# Reading a two-helix interface on a transcriptional regulator

The target is a transcriptional regulator, and the sequence shown may be only one domain of it.

Target: MPKVAGGRGAGAESTPPKSAPAGLTAHGSAEGSPAPRRGAGELEAEVLGALWADGAPLTPTQLHGMLGGDLAYNTVHTILTRLREKGLVVRTTVGGHPAYAPAQGAAEWAATQMHAVLERGGDRTAILHQFVSSLSPADERALRAALSEDSPG

The starting binder is a 70-residue minibinder: SRRFSRRELEELLSEALARFGEVIAAPERYSPEEGLESYSETASLLFEAGDFEALARVGRAYLEFRRRRQ

Every structure and every binding outcome here comes from a prediction model; nothing has been measured in an assay.

## The middle of helices 2 and 3

What's the verdict on A43V + F47L + F52Y? Unfavourable, with much weaker predicted binding. In the parent sequence, Ala43 and Phe47 sit on the binder's helix 2, where both pack against the target's Ala45 and Phe47 also reaches Leu48. Phe52, on helix 3, packs against the target's Trp52, Ala106 and Trp109. With all three substitutions in place, the model no longer settles on a way to dock the binder. Phe47 gives up its aromatic ring and Phe52 gains a polar hydroxyl, and either change could plausibly disturb a greasy contact, but the three can't be separated here. The parent sequence stays.

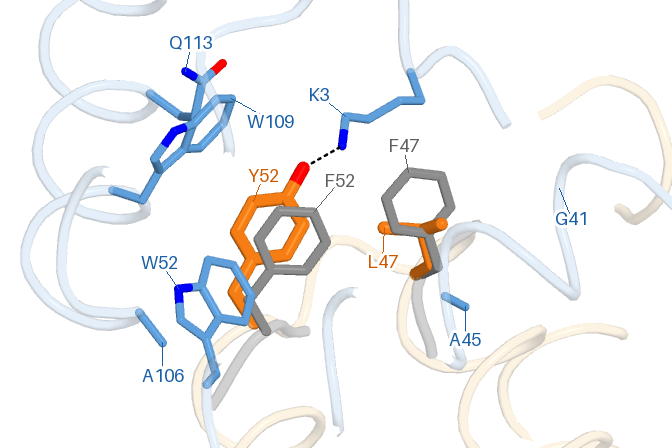
Close-up of F47L and F52Y near the target's Ala45, Trp52, Ala106 and Trp109, with the old side chains in gray, the new ones in orange and the target's residues in blue. The close-ups each come from a single predicted structure, whose polar contacts are dashed; a bond that most other predictions lack is treated as absent in the text.

Is the S40L + F52E + A56R mutant a better binder than the parent sequence? No, it is predicted to be a much poorer one. Ser40, on helix 2, hydrogen-bonds to the target's Glu46, something a leucine side chain cannot do. On helix 3, Phe52 and Ala56 both pack on the target's Trp52. No dependable placement survives the combined change. The likeliest strain is F52E, which puts a negative charge where an aromatic ring had been resting among apolar side chains, though the trial doesn't isolate it. The parent sequence is again kept.

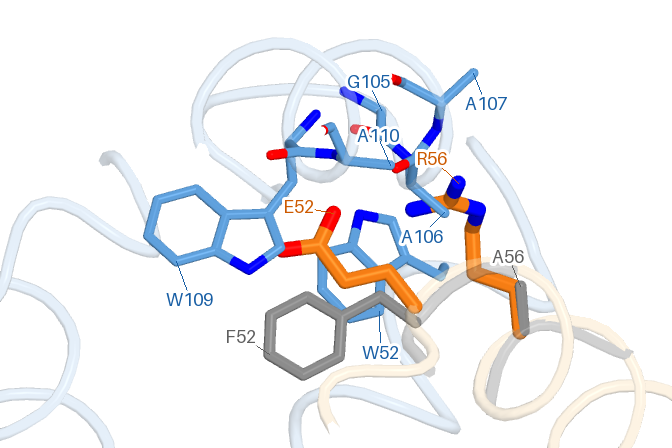
F52E and A56R, laid onto the parent's pose, beside the target's Trp52, Ala106 and Trp109.

## Position 44, by the target's Gly41 and Glu42

Compared with the parent sequence, does S44Y improve binding? Yes, binding is predicted to improve. Ser44 is a small side chain on helix 2 that touches only the target's Glu42. Tyr44 packs on both Gly41 and Glu42, and the whole pose shifts a little. The simplest inference is size: a larger side chain covers more of the target at this spot. As this is a single substitution, the predicted gain belongs to it. S44Y is carried forward and becomes the new parent.

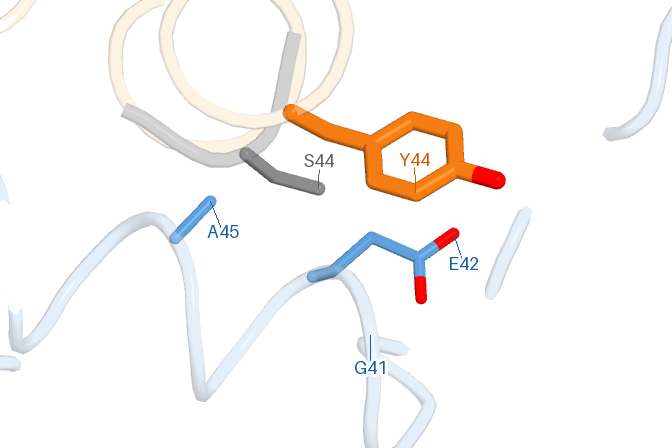
S44Y beside the target's Gly41, Glu42 and Ala45.

## Helix 3 facing Trp52 and Trp109

What about F52L, tested alone? Unfavourable, with far weaker predicted binding. In the new parent, Phe52 packs on the target's Trp52, Trp109 and Gln113. Leucine is also hydrophobic, yet the predicted complex loses its definition. That suggests greasiness alone isn't enough here, and that a flat aromatic ring suits the two tryptophans better than a branched aliphatic chain. The parent keeps its phenylalanine.

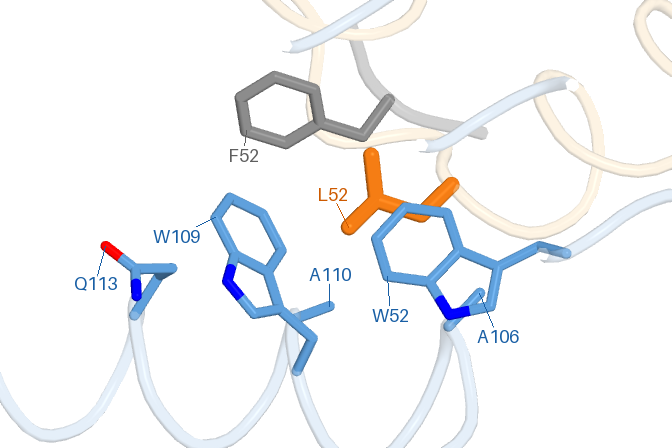
F52L near the target's Trp52, Ala106, Trp109 and Gln113.

Is the F52Y + E53K + L55Y mutant the better binder? No, it is predicted to be much poorer. Phe52 sits against the two tryptophans, Glu53 only grazes the target's Ala106 and Ala107, and Leu55 packs on Gly49 and Trp52. After the changes, the model finds no pose it can stand behind. Two of these substitutions add a polar hydroxyl to a mostly apolar surface, which may be part of the trouble, but the blame can't be divided among the three. The parent is unchanged.

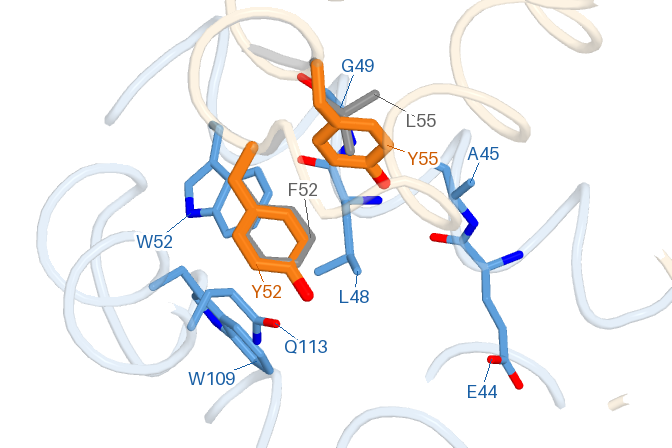
F52Y and L55Y, laid onto the parent's pose, near the target's Leu48, Gly49, Trp52 and Trp109.

## Both helices around Ala45 and Trp52

Against the parent sequence, has V23M + A43S + R57E improved binding? No, binding is predicted to decline, though less drastically than in the other losing mutants so far. Val23, on helix 1, and Arg57, on helix 3, have no steady contact with the target before or after. Ser43 still packs on the target's Ala45, just as Ala43 did. The pose shifts, but the listed contacts don't explain the drop. None of the three is adopted.

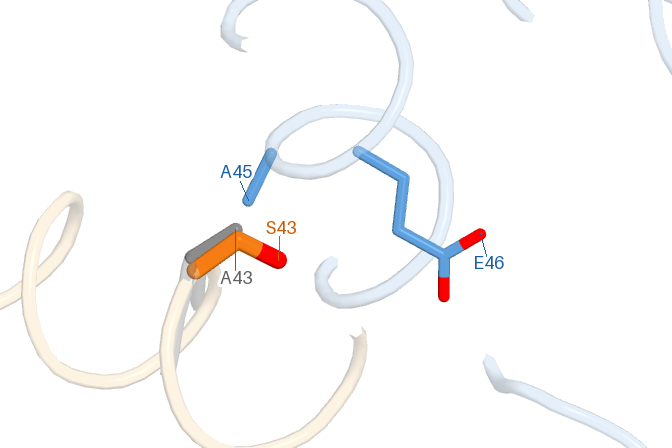
A43S beside the target's Ala45 and Glu46.

What's the verdict on Y39I + F52Q + A56K? Unfavourable, and by a wide margin in the prediction. Tyr39, on helix 2, uses its side chain to hydrogen-bond to the backbone of the target's Glu46 and Ala50, and it also packs on Glu46. Phe52 and Ala56 both lie against Trp52. The mutant has no reliable modelled pose. Isoleucine cannot make Tyr39's hydrogen bonds, and glutamine swaps Phe52's ring for a polar amide; either loss could matter, and the trial cannot say which does. The parent stands.

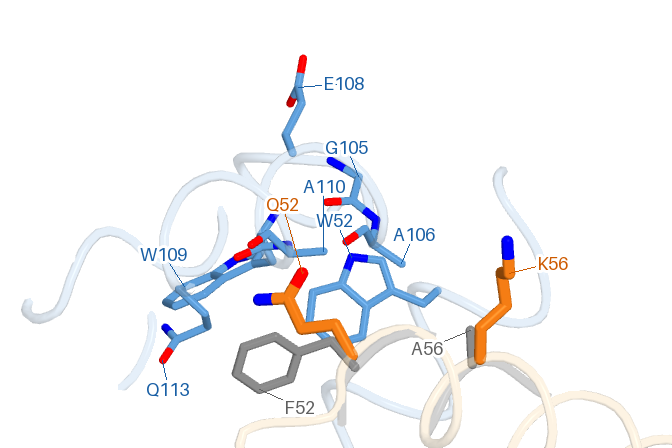
F52Q and A56K, laid onto the parent's pose, near the target's Trp52, Ala106 and Trp109.

Does L55K, on its own, make a better binder than the parent? No, a far poorer one by prediction. Leu55 packs on the target's Gly49 and Trp52 from helix 3. Lysine puts a positive charge at this apolar contact, and the docked arrangement is no longer predicted with any certainty. Charge is the likely culprit, and here no other substitution shares the blame. Leu55 remains.

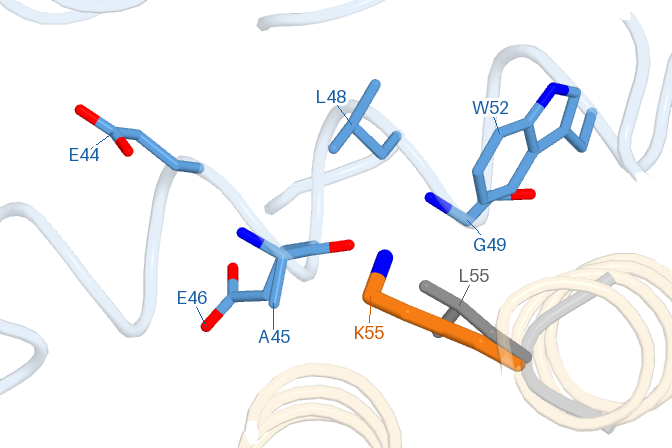
L55K, laid onto the parent's pose, near the target's Leu48, Gly49 and Trp52.

And F47H, also alone: is binding improved over the parent? No, it is predicted to decline sharply. Phe47 packs on the target's Ala45 and Leu48. Histidine keeps a ring, but a smaller and more polar one, which probably suits these two apolar neighbours less well. The model loses its grip on where the binder sits, and Phe47 is retained.

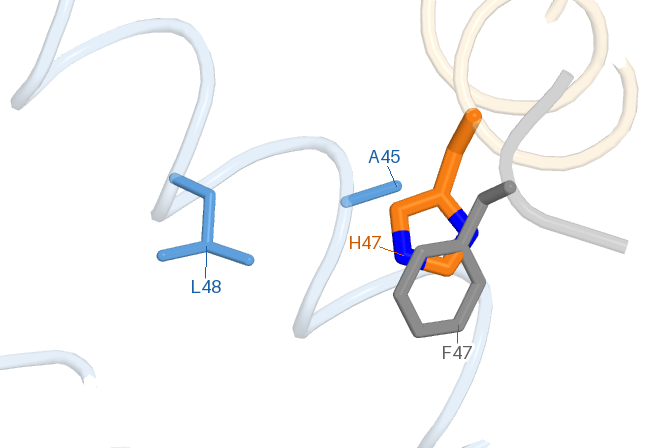
F47H beside the target's Ala45 and Leu48.

## Along helix 3, from Trp109 to Met66

What's the verdict on A56V + R60D + L63V? Unfavourable, with much weaker predicted binding. These positions run along helix 3: Ala56 packs on the target's Trp52, Arg60 on Ala53 and Leu63 on Met66. The mutant yields no trustworthy pose. R60D is the most drastic change, replacing a long positive side chain with a short negative one, but its share of the loss remains unknown. The parent is kept.

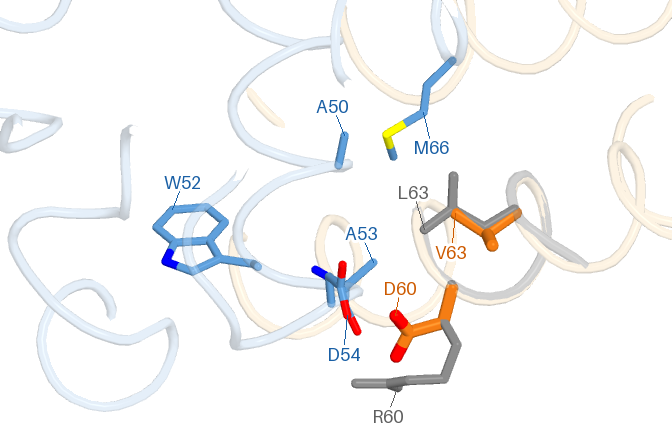
R60D and L63V, laid onto the parent's pose, near the target's Trp52, Ala53 and Met66.

Is the E53L + A56R + R60K mutant a better binder than the parent sequence? Yes, it is predicted to be better. Glu53 had only brushed the target; Leu53 packs on Ala106, Trp109 and Ala110, a natural fit for an apolar side chain. Arg56 still packs on Trp52, and Lys60 still packs on Ala53. The pose shifts as well: Phe47 now reaches Leu88, Phe52 and Leu55 reach Leu48, and Tyr62 loses its hydrogen bond to the backbone of Met66. The new contacts make Leu53 a good candidate for the gain, not a proven one. All three substitutions are carried forward.

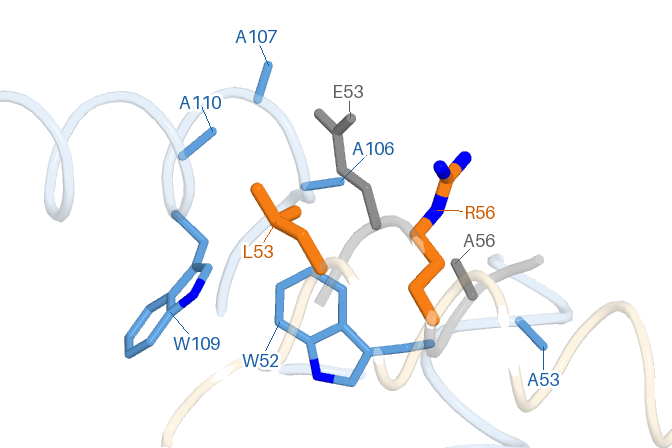
E53L and A56R near the target's Trp52, Ala106, Trp109 and Ala110.

## Helix 2 again, beside Ala45 and Leu48

Compared with this new parent, does E37R + E41S + F47Y improve binding? Yes, binding is predicted to improve again. Positions 37 and 41 have no steady target contact before or after. Phe47 packed on the target's Ala45, Leu48 and Leu88. Tyr47 keeps all three, adds packing on Glu44 and Leu83, and hydrogen-bonds to Glu44 and Lys86. A plausible reading is that tyrosine keeps the ring while its hydroxyl serves the polar neighbours. The contacts point to position 47, although the trio was never split up. All three changes join the parent.

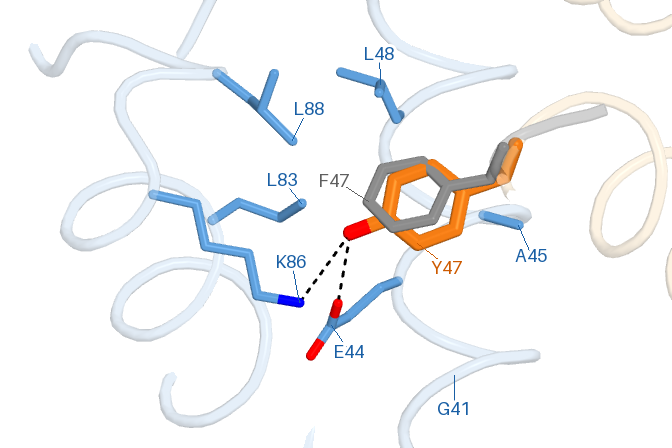
F47Y near the target's Glu44, Ala45, Leu48, Lys86 and Leu88.

## The two helices together

What's the verdict on F52I + R56L + K60M? Unfavourable, with far weaker predicted binding. Phe52 now packs on the target's Leu48, Trp52, Leu88 and Trp109, Arg56 on Trp52 and Ala106, and Lys60 on Ala53. The mutant is more hydrophobic overall, yet its docking can't be predicted with confidence. Losing the aromatic ring at 52 is a reasonable suspect, since F52L alone also did badly, but two positive charges vanish at the same time. The parent stays.

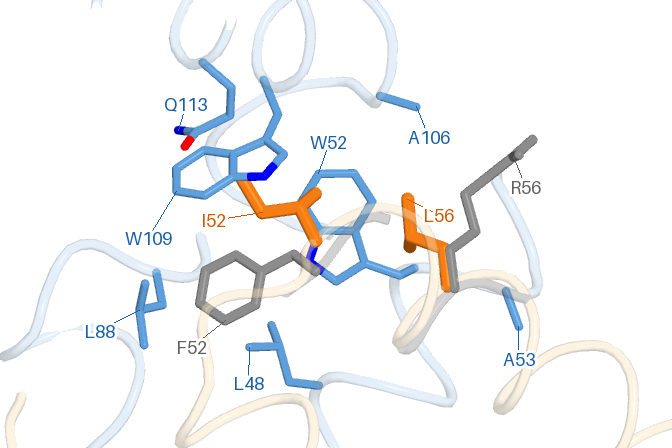
F52I and R56L, laid onto the parent's pose, near the target's Leu48, Trp52, Ala106 and Trp109.

Is the A43L + Y47H + F52M mutant a better binder than the parent? No, it is predicted to be much poorer. Ala43 packs on the target's Ala45, Tyr47 combines its packing with hydrogen bonds to Glu44 and Lys86, and Phe52 sits among Leu48, Leu88 and the tryptophans. Changed together, they leave no settled pose. Methionine is apolar but has no ring, which may again count against it at 52; the separate contributions stay unresolved. Nothing is carried forward.

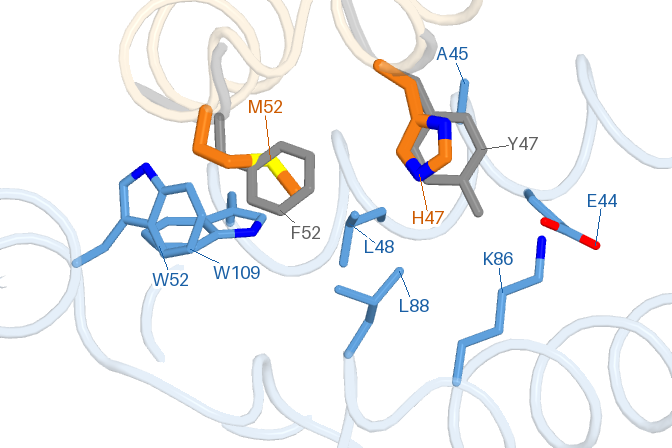
Y47H and F52M, laid onto the parent's pose, near the target's Glu44, Leu48, Trp52, Lys86 and Trp109.

Does Y39F, a change of one hydroxyl group, improve binding over the parent? No, binding is predicted to fall steeply. Phe39 still packs on the target's Glu46, but the side chain's hydrogen bond to the backbone of Glu46 is gone. Elsewhere, Tyr47 loses its packing on Leu83. Because the packing at 39 survives, the missing hydrogen bond is the likeliest reason for the loss. Tyr39 stays.

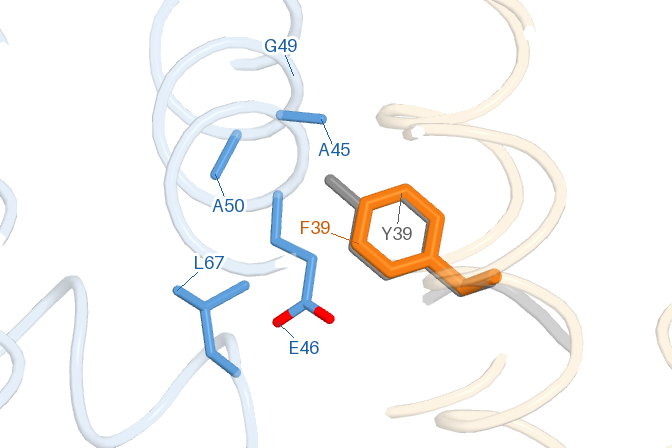
Y39F near the target's Glu46, Gly49 and Ala50.

What about R37Y + F52V + L55F? Unfavourable, with much weaker predicted binding. Arg37 has no steady target contact, Phe52 packs on Leu48, Leu88 and the two tryptophans, and Leu55 packs on Leu48 and Gly49. The model cannot place this mutant convincingly. Valine is small and lacks a ring, so position 52 is a fair suspect, but the bulkier Phe55 could contribute too. The parent sequence remains in place.

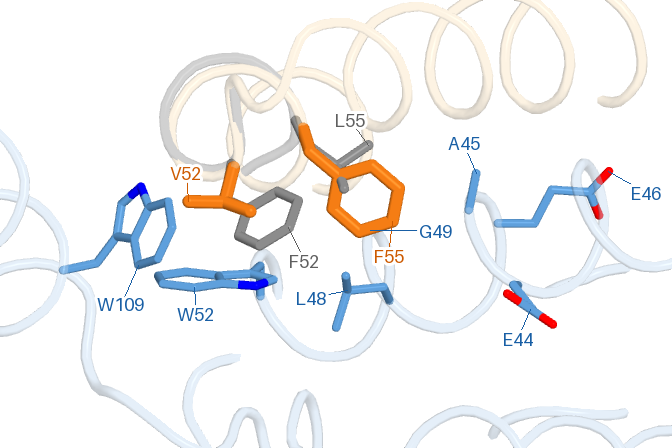
F52V and L55F, laid onto the parent's pose, near the target's Leu48, Gly49, Trp52 and Trp109.

The best design overall is therefore the parent that carries S44Y, then E53L + A56R + R60K, then E37R + E41S + F47Y. Its predicted improvement over the starting binder is large.

Final design: SRRFSRRELEELLSEALARFGEVIAAPERYSPEEGLRSYSSTAYLLYEAGDFLALRRVGKAYLEFRRRRQ

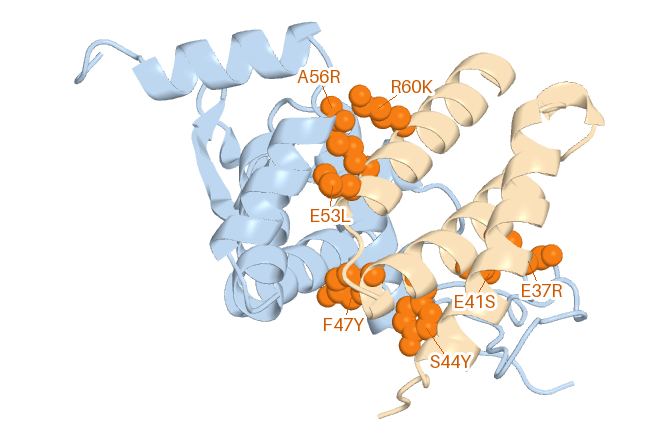
The whole final complex, with the target in pale blue, the binder in pale orange and the side chains that differ from the start shown as orange spheres.

## What this target wants from a binder

The predictions favor two helices that do different jobs. On helix 3, position 52 wants phenylalanine against the target's Trp52 and Trp109. Leucine fails there alone, and every other replacement fails in company, including tyrosine. Position 55 wants leucine: lysine fails alone, while tyrosine and phenylalanine appear only in losing combinations. Position 53 seems to welcome an apolar leucine beside Ala106, Trp109 and Ala110. Arginine at 56 and lysine at 60 are compatible with good predicted binding, but their own effects were never isolated.

On helix 2, position 39 needs tyrosine, whose hydroxyl matters as well as its ring. Position 44 gains from tyrosine's size next to Gly41 and Glu42. Position 47 wants an aromatic side chain that can pack on Ala45 and Leu48; tyrosine looks best because it also reaches Glu44 and Lys86, though it arrived with two other changes. Serine at 40, with its hydrogen bond to Glu46, and alanine at 43 are safest left alone, as their replacements were tried only in losing groups.

The thing to avoid is charge or extra polarity in the apolar patch around Trp52, and equally the assumption that any greasy side chain will do there. In these predictions, shape and aromaticity seem to count as much as hydrophobicity.